Substitutions in an antibody Fv directed at the RimO TRAM domain

The starting design was an antibody Fv modelled against the strands and loops of the TRAM domain of RimO, the ribosomal protein uS12 methylthiotransferase of Chloroflexus aurantiacus. All structures and binding outcomes described here were computed, not measured. Numbering is sequential along each chain, and residues not marked heavy or light belong to the target.

Target: QRWVGRTIKVLIEGNGTADDGSALSIGRSFRDAPEIDGQVFVWGNYPAGTMIPVQVTQATAYDLWGEALS

Starting design: VH: QVQLVQSGAEVKKPGASVKVSCKGSGYTFHFSFFHWVRQAPGQRLEWIGEIFPGFGETKYNQKFKGRVTLTVDISASTAYMELSSLRSEDTAVYYCAREEIKRDGGSKFIWGQGTLVTVSS VL: DVVMTQSPLSLPVTPGEPASISCRSSQSLDDSNQILYFNWYLQKPGQSPQLLIYGAKLNASGVPDRFSGSGSGTDFTLKISRVEAEDVGVYYCMQQYFGPPTFGQGTKVEIK

The predicted pose of the binder on its target:
């Protein structure tokens, strides 16, 4: 919950389509936030294996959600 | 339309294990959260854990002290909850629920019909 | 764990009258992005819970506008402007901001 607004590096592990048709990618934090024990969900379609900077926009009980920085 | 159909009622002895199934239809199974929640008679709803089938990621309520295991069979579109070392206090209706994912926010659970598990000597 | 405390626990109502249920969390559920992970569910007799309100104040699909939610921080309210017979059951609040997700004790609404 204190992660909202922070930028973290996310290693993308896969992607799919959310229930509203939006593209959504899933990954894990990489090195700069090792205490994050959940998945990081990133709006947009990014290939698995891609390392991207993500600004966290929401935190749920176990997962972070964010937008990629261009 | 999303529907979740759970396995039937179970009667178990203390110390045994139970495995409850939850078969989904009407959506892509591998890209959603599945939650398990129970309700003992006269008690509040209690969250057990969650799994994301496509990645196998699980989170558990620590109150179950490692007695619960959540798994999936993607080819069968079925989620499973196994609870071991059963106690009489585990007598409850066990629900699975799918969590909708939408960009505009809002978490919506779509619930199965529930599975009664009775633990008695 | 975050404790969710509902009041009242039993709420007998007359059809056509308003009803109000409160829920207090042991920790603030406010988030800097203004999204609240707070829901209300109704469990009708013999059924599984169904979502009424999400985000503290948004009606789920198919939920009549006589149901409304409000609140923030630690204090949340569900209101029914005119109770109908089909509204009987147990109402639960739920938070999903802190792990583990937790529910209130339930408020049993019944026709008197």
């Amino acid at each position: 919950q204190r992660w909202v607004g922070r930028t973290i590096k996310v290693l993308i592990e896969g992607n799919g389509t959310a229930d509203d048709g939006s593209a959504l990618s899933i990954g894990r934090s990489f090195r700069d936030a090792p205490e994050i024990d959940g998945q990081v969900f990133v709006w947009g379609n990014y290939p698995a294996g891609t390392m991207i900077p993500v600004q966290v926009t929401q935190a749920t009980a176990y997962d972070l959600w964010g937008e990629a920085l261009s | 339309q999303v529907q979740l159909v759970q396995s039937g009622a179970e009667v178990k002895k203390p110390g045994a294990s139970v495995k409850v199934s939850c078969k989904g239809s009407g959506y892509t199974f591998h890209f959603s959260f599945f939650h398990w929640v129970r309700q003992a008679p006269g008690q509040r709803l209690e969250w057990i854990g969650e799994i994301f089938p496509g990645f196998g990621e699980t989170k558990y309520n620590q109150k179950f002290k490692g007695r619960v295991t959540l798994t999936v069979d993607i080819s069968a579109s079925t989620a499973y909850m196994e609870l071991s070392s059963l106690r009489s206090e585990d007598t409850a209706v066990y629900y699975c629920a799918r969590e909708e994912i939408k960009r505009d926010g809002g978490s919506k659970f779509i619930w199965g019909q529930g599975t009664l598990v009775t633990v008695s000597s | 764990d975050v404790v969710m405390t509902q009041s009242p626990l039993s709420l007998p109502v007359t059809p056509g009258e308003p009803a109000s249920i409160s829920c207090r969390s042991s920790q603030s559920l406010d988030d800097s992005n203004q999204i609240l992970y707070f829901n209300w569910y109704l469990q009708k007799p013999g059924q599984s819970p169904q979502l009424l309100i999400y985000g503290a104040k948004l009606n789920a699909s198919g939920v009549p506008d006589r149901f409304s939610g409000s609140g923030s921080g630690t204090d949340f309210t569900l209101k029914i402007s005119r109770v109908e017979a089909e509204d009987v059951g147990v109402y639960y609040c739920m938070q999903q901001y802190f792990g583990p997700p937790t529910f209130g004790q339930g408020t049993k609404v019944e026709i008197k």

Heavy Phe31, Phe33, Phe52 and Phe55 covered the strand surface around Ile26 and Phe41. The third heavy loop lay along Asp19 and Asp20, with salt bridges from heavy Arg98 to Asp19 and heavy Arg103 to Glu67. The light chain mainly met the stretch from Thr57 to Ala61. This design was the first reference, and each trial was built on and compared with the reference of the time.

Trial 1, light G99A, left predicted binding about the same and was not kept. The added methyl group in the third light loop rested against Ala61 and Tyr62, which glycine had only grazed, but brought no clear gain here.

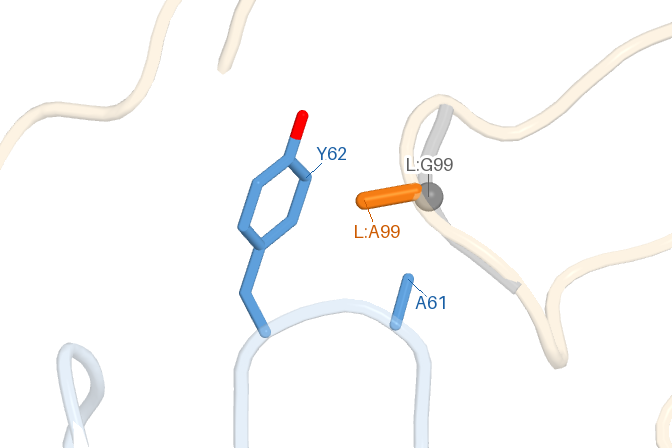
Light G99A beside target Ala61 and Tyr62, with the old residue gray, the new one orange and the target blue. Throughout, dashed lines are the polar contacts of just the one model drawn; the text counts only contacts that most of the models share.

Trial 2, heavy F31N, was predicted to bind worse. The ring in the first heavy loop had covered Asn15, Gly16, Thr17, Leu24 and Ile26, whereas asparagine just reached Gly16 and Thr17. A small polar side chain probably left the hydrophobic leucine and isoleucine less buried.

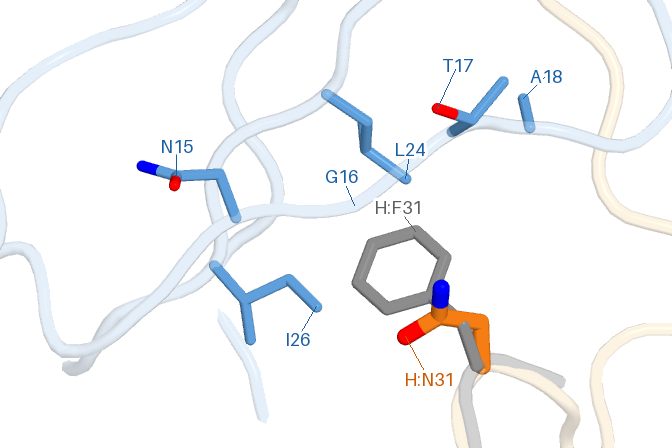
Heavy F31N with target Asn15 to Ala18, Leu24 and Ile26.

In trial 3, heavy R98Q, predicted affinity was lower. Neutral glutamine lost the salt bridge to Asp19 and made no lasting contact. New contacts from light Tyr37 and Tyr97 apparently could not replace the charge pair.

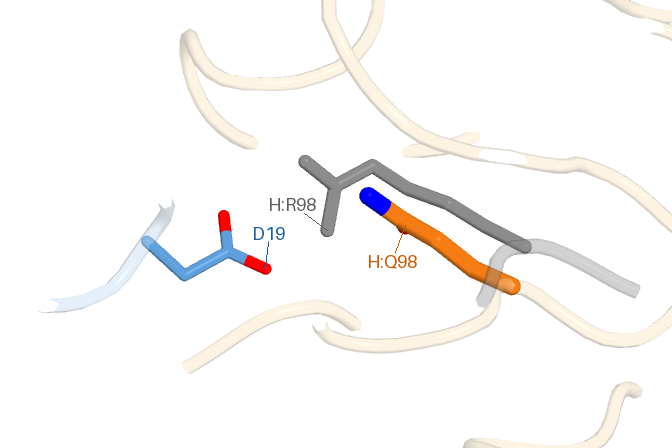
Heavy R98Q with target Asp19.

Trial 4, light I35N, came out level in the prediction. Isoleucine in the first light loop had brushed Gln58, while asparagine hydrogen-bonded to the Thr57 backbone. Light Tyr37 also traded its bond to Gln58 for one to the Ala59 backbone, suggesting rearrangement without net benefit. The reference was unchanged.

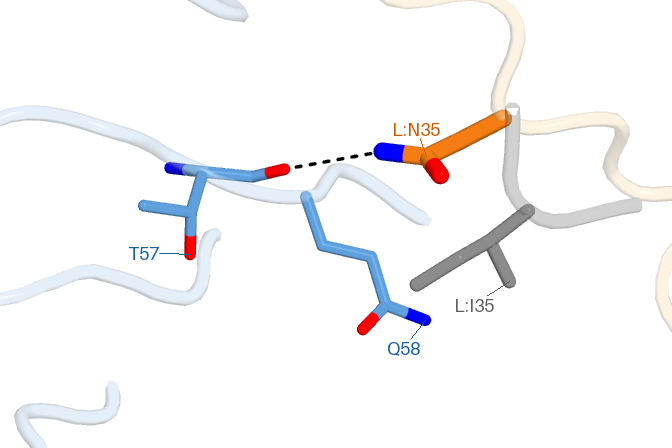
Light I35N with target Thr57 and Gln58.

Trial 5, light F98H, was predicted to bind better and became the reference. Both rings, in the third light loop, made only marginal contact with Ala61, so the contacts did not explain the gain.

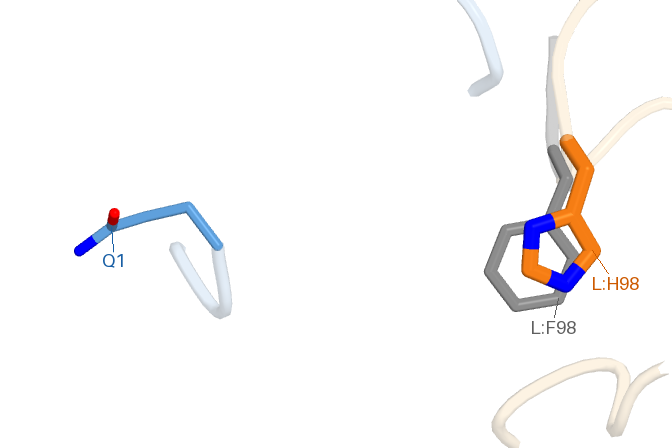
Light F98H with target Gln1.

Trial 6, heavy K102R + light Q96L, made no clear difference to predicted affinity and was set aside. The heavy residue stayed positive and still lay against Asp20. The light residue kept its hydrogen bond to Ala61, which joined two backbones and so needed no particular side chain.

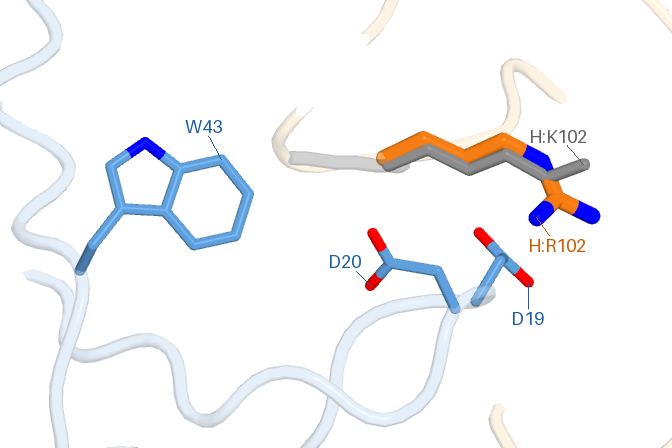
Heavy K102R with target Asp19, Asp20 and Trp43.

With heavy F29S in trial 7, predicted binding was essentially unchanged, and the reference stood. Neither residue at this position in the first heavy loop engaged the target consistently. Elsewhere, light Ser32 gained a hydrogen bond to Arg2 and heavy Phe31 lost its packing against Thr17.

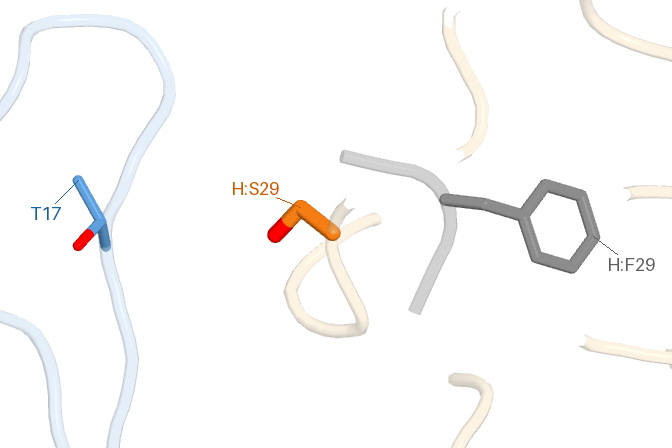
Heavy F29S near target Thr17, with the old binder superimposed on the new pose.

Trial 8, light N33G + Q34G, was predicted to bind about as well as the reference and was not retained. Light position 33 remained in glancing contact with Val4 and Thr57, while light position 34 lost its packing against Gln58. Both side chains appeared dispensable in this background.

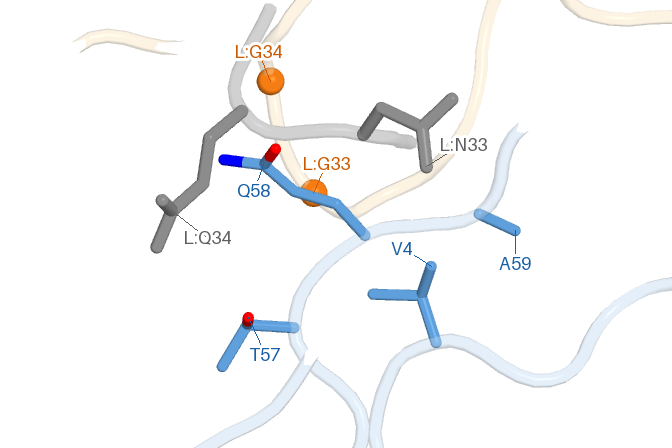
Light N33G + Q34G with target Val4, Thr57, Gln58 and Ala59.

Trial 9, heavy F55H, gave weaker predicted binding. Phenylalanine in the second heavy loop had lain against Glu13, Gly14 and Ile26. Histidine kept Glu13 and Ile26 and added a hydrogen bond to Glu13, but no longer packed against Gly14. Nonpolar coverage may have been worth more here than a polar bond competing with water.

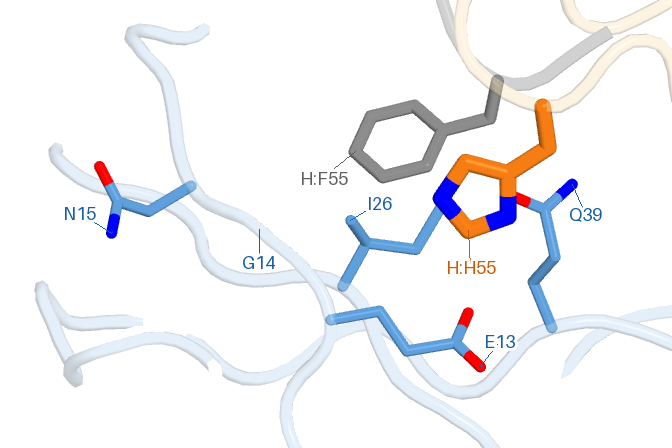
Heavy F55H with target Glu13 to Asn15, Ile26 and Gln39.

Trial 10, heavy F29S + light G99A, came out ahead in the prediction and became the reference, with light His98 carried along. Light Ala99 again fitted against Ala61 and Tyr62, and heavy Ser29 now grazed Thr17. Neither substitution had helped alone, although light G99A had been tested only before light F98H. The gain therefore seemed to depend on a combination and could not be assigned to either one.

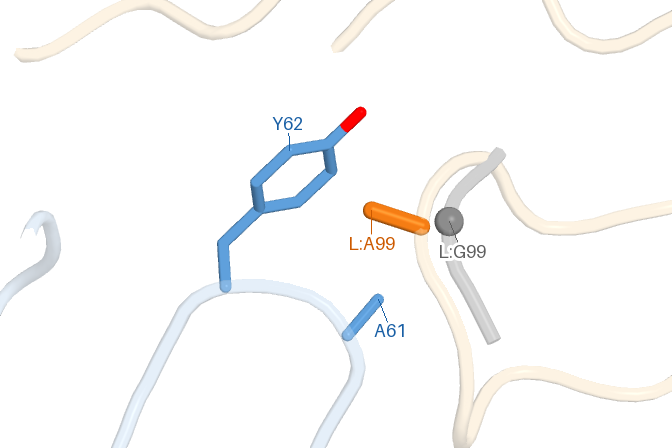
Light G99A with target Ala61 and Tyr62.

Trial 11, light A99V, was expected to hurt binding. Valine contacted the same Ala61 and Tyr62 as alanine, so no lost partner accounted for the result. Its branched side chain may have been too bulky for this spot.

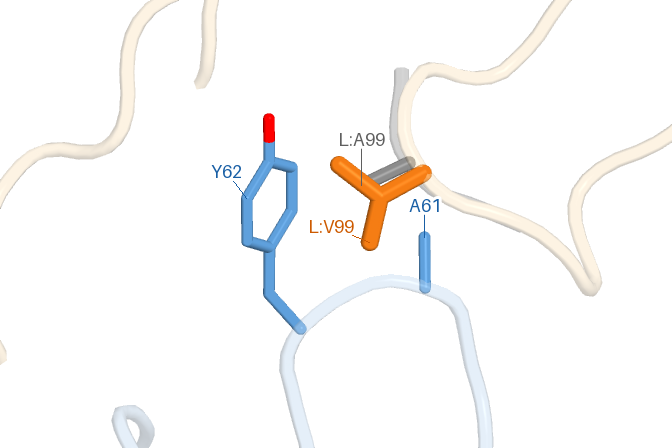
Light A99V with target Ala61 and Tyr62.

Trial 12, light I35A + Y97L, came out behind in the prediction. Light Tyr97 had come to pack against Ala59 and share a backbone hydrogen bond with Ala61, whereas leucine only skimmed Ala59 to Ala61. Light Ala35 lost a faint contact with Gln58. The tyrosine's loss was the larger structural change, but the two were not tested separately.

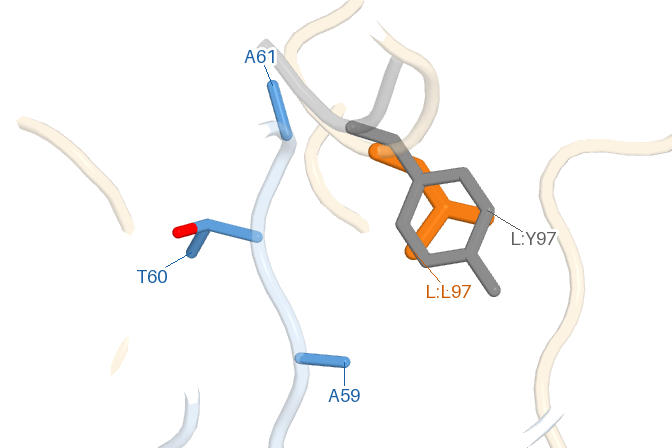
Light Y97L with target Ala59, Thr60 and Ala61.

In trial 13, heavy E100I, predicted affinity was lower. Both side chains rested against Asp19, leaving the result unexplained by contacts. Removing a negative charge near an aspartate might have seemed favorable, but a branched hydrophobic residue possibly suited this polar site or the loop's shape less well.

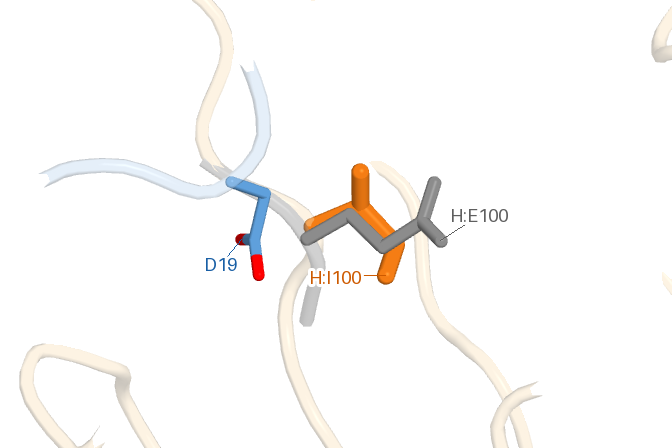
Heavy E100I with target Asp19.

Trial 14, heavy F33I + light Y37S, was predicted to bind worse. Heavy Ile33 retained Phe41 but lost Trp65. Light Ser37 gave up the tyrosine's hydrogen bond to Gln58 and its packing against Gln58 and Thr60, only brushing Ala59 and Thr60. Either missing ring, or both, could have been responsible.

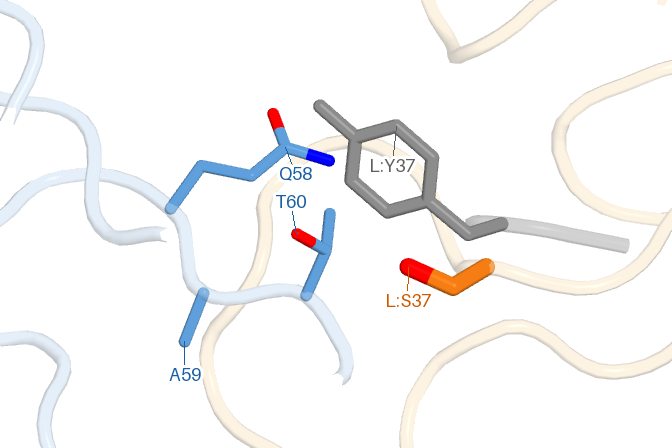
Light Y37S with target Gln58, Ala59 and Thr60.

For trial 15, heavy F55I + R98H, predicted binding was weaker. Heavy Ile55 kept Ile26 but lost Glu13 and Gly14, and heavy His98, shorter than arginine and mostly uncharged, formed no salt bridge with Asp19. Their shares were unresolved, though the result agreed with the earlier single substitutions at both positions.

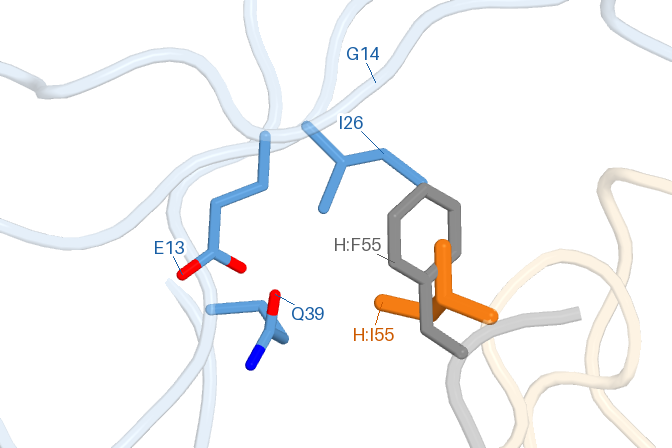
Heavy F55I with target Glu13, Gly14, Ile26 and Gln39.

Trial 16, heavy F52L, lowered predicted affinity. The ring in the second heavy loop had spanned Ile26 and Phe41, while leucine reached only Phe41. Heavy Phe31 gained contact with Phe41 but evidently did not compensate, suggesting that the ring's breadth mattered as well as its hydrophobicity.

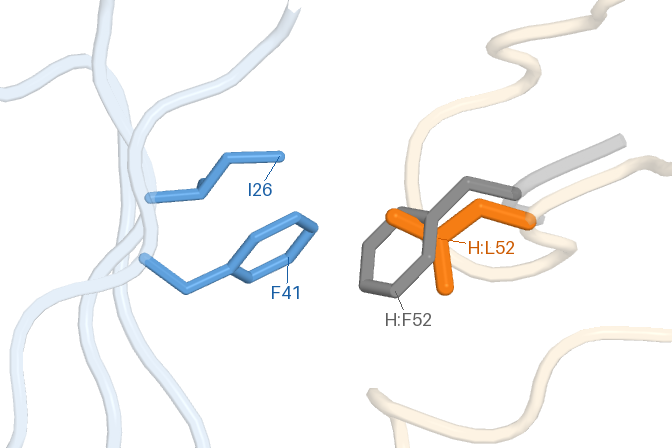
Heavy F52L with target Ile26 and Phe41.

The best design overall was that of trial 10, carrying heavy F29S + light F98H + light G99A. It was predicted to bind better than the start, with moderate confidence in the modelled interface.

Final design: VH: QVQLVQSGAEVKKPGASVKVSCKGSGYTSHFSFFHWVRQAPGQRLEWIGEIFPGFGETKYNQKFKGRVTLTVDISASTAYMELSSLRSEDTAVYYCAREEIKRDGGSKFIWGQGTLVTVSS VL: DVVMTQSPLSLPVTPGEPASISCRSSQSLDDSNQILYFNWYLQKPGQSPQLLIYGAKLNASGVPDRFSGSGSGTDFTLKISRVEAEDVGVYYCMQQYHAPPTFGQGTKVEIK

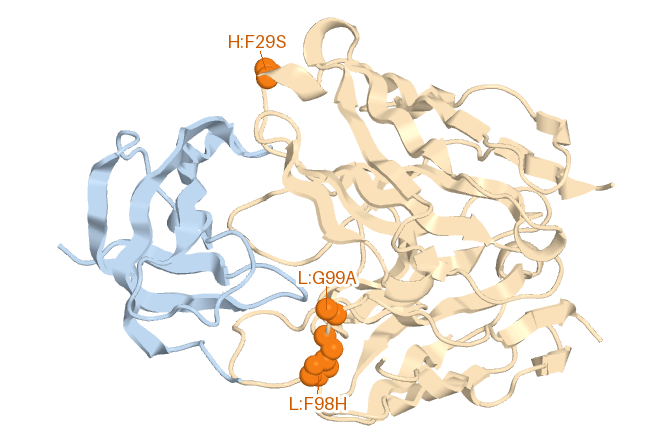
The final complex, with the target pale blue, the binder pale orange, and heavy Ser29, light His98 and light Ala99 as orange spheres.

Against this target, the predictions favored broad nonpolar rings at heavy positions 31, 52 and 55, covering the strands around Ile26 and Phe41. At Asp19 they favored a salt-bridging arginine at heavy 98, and glutamate over isoleucine at heavy 100. Heavy Phe33, light Tyr37 and light Tyr97 also appeared worth keeping, on the evidence of paired substitutions only. Near Ala61 and Tyr62, the preferred residues were histidine at light 98 and a small alanine at light 99, the latter together with heavy Ser29. Light positions 33 to 35 and 96 and heavy 102 tolerated some change without gain. The predictions argued against shrinking the central rings or making them polar, removing the charge paired with Asp19, and enlarging light 99 to valine.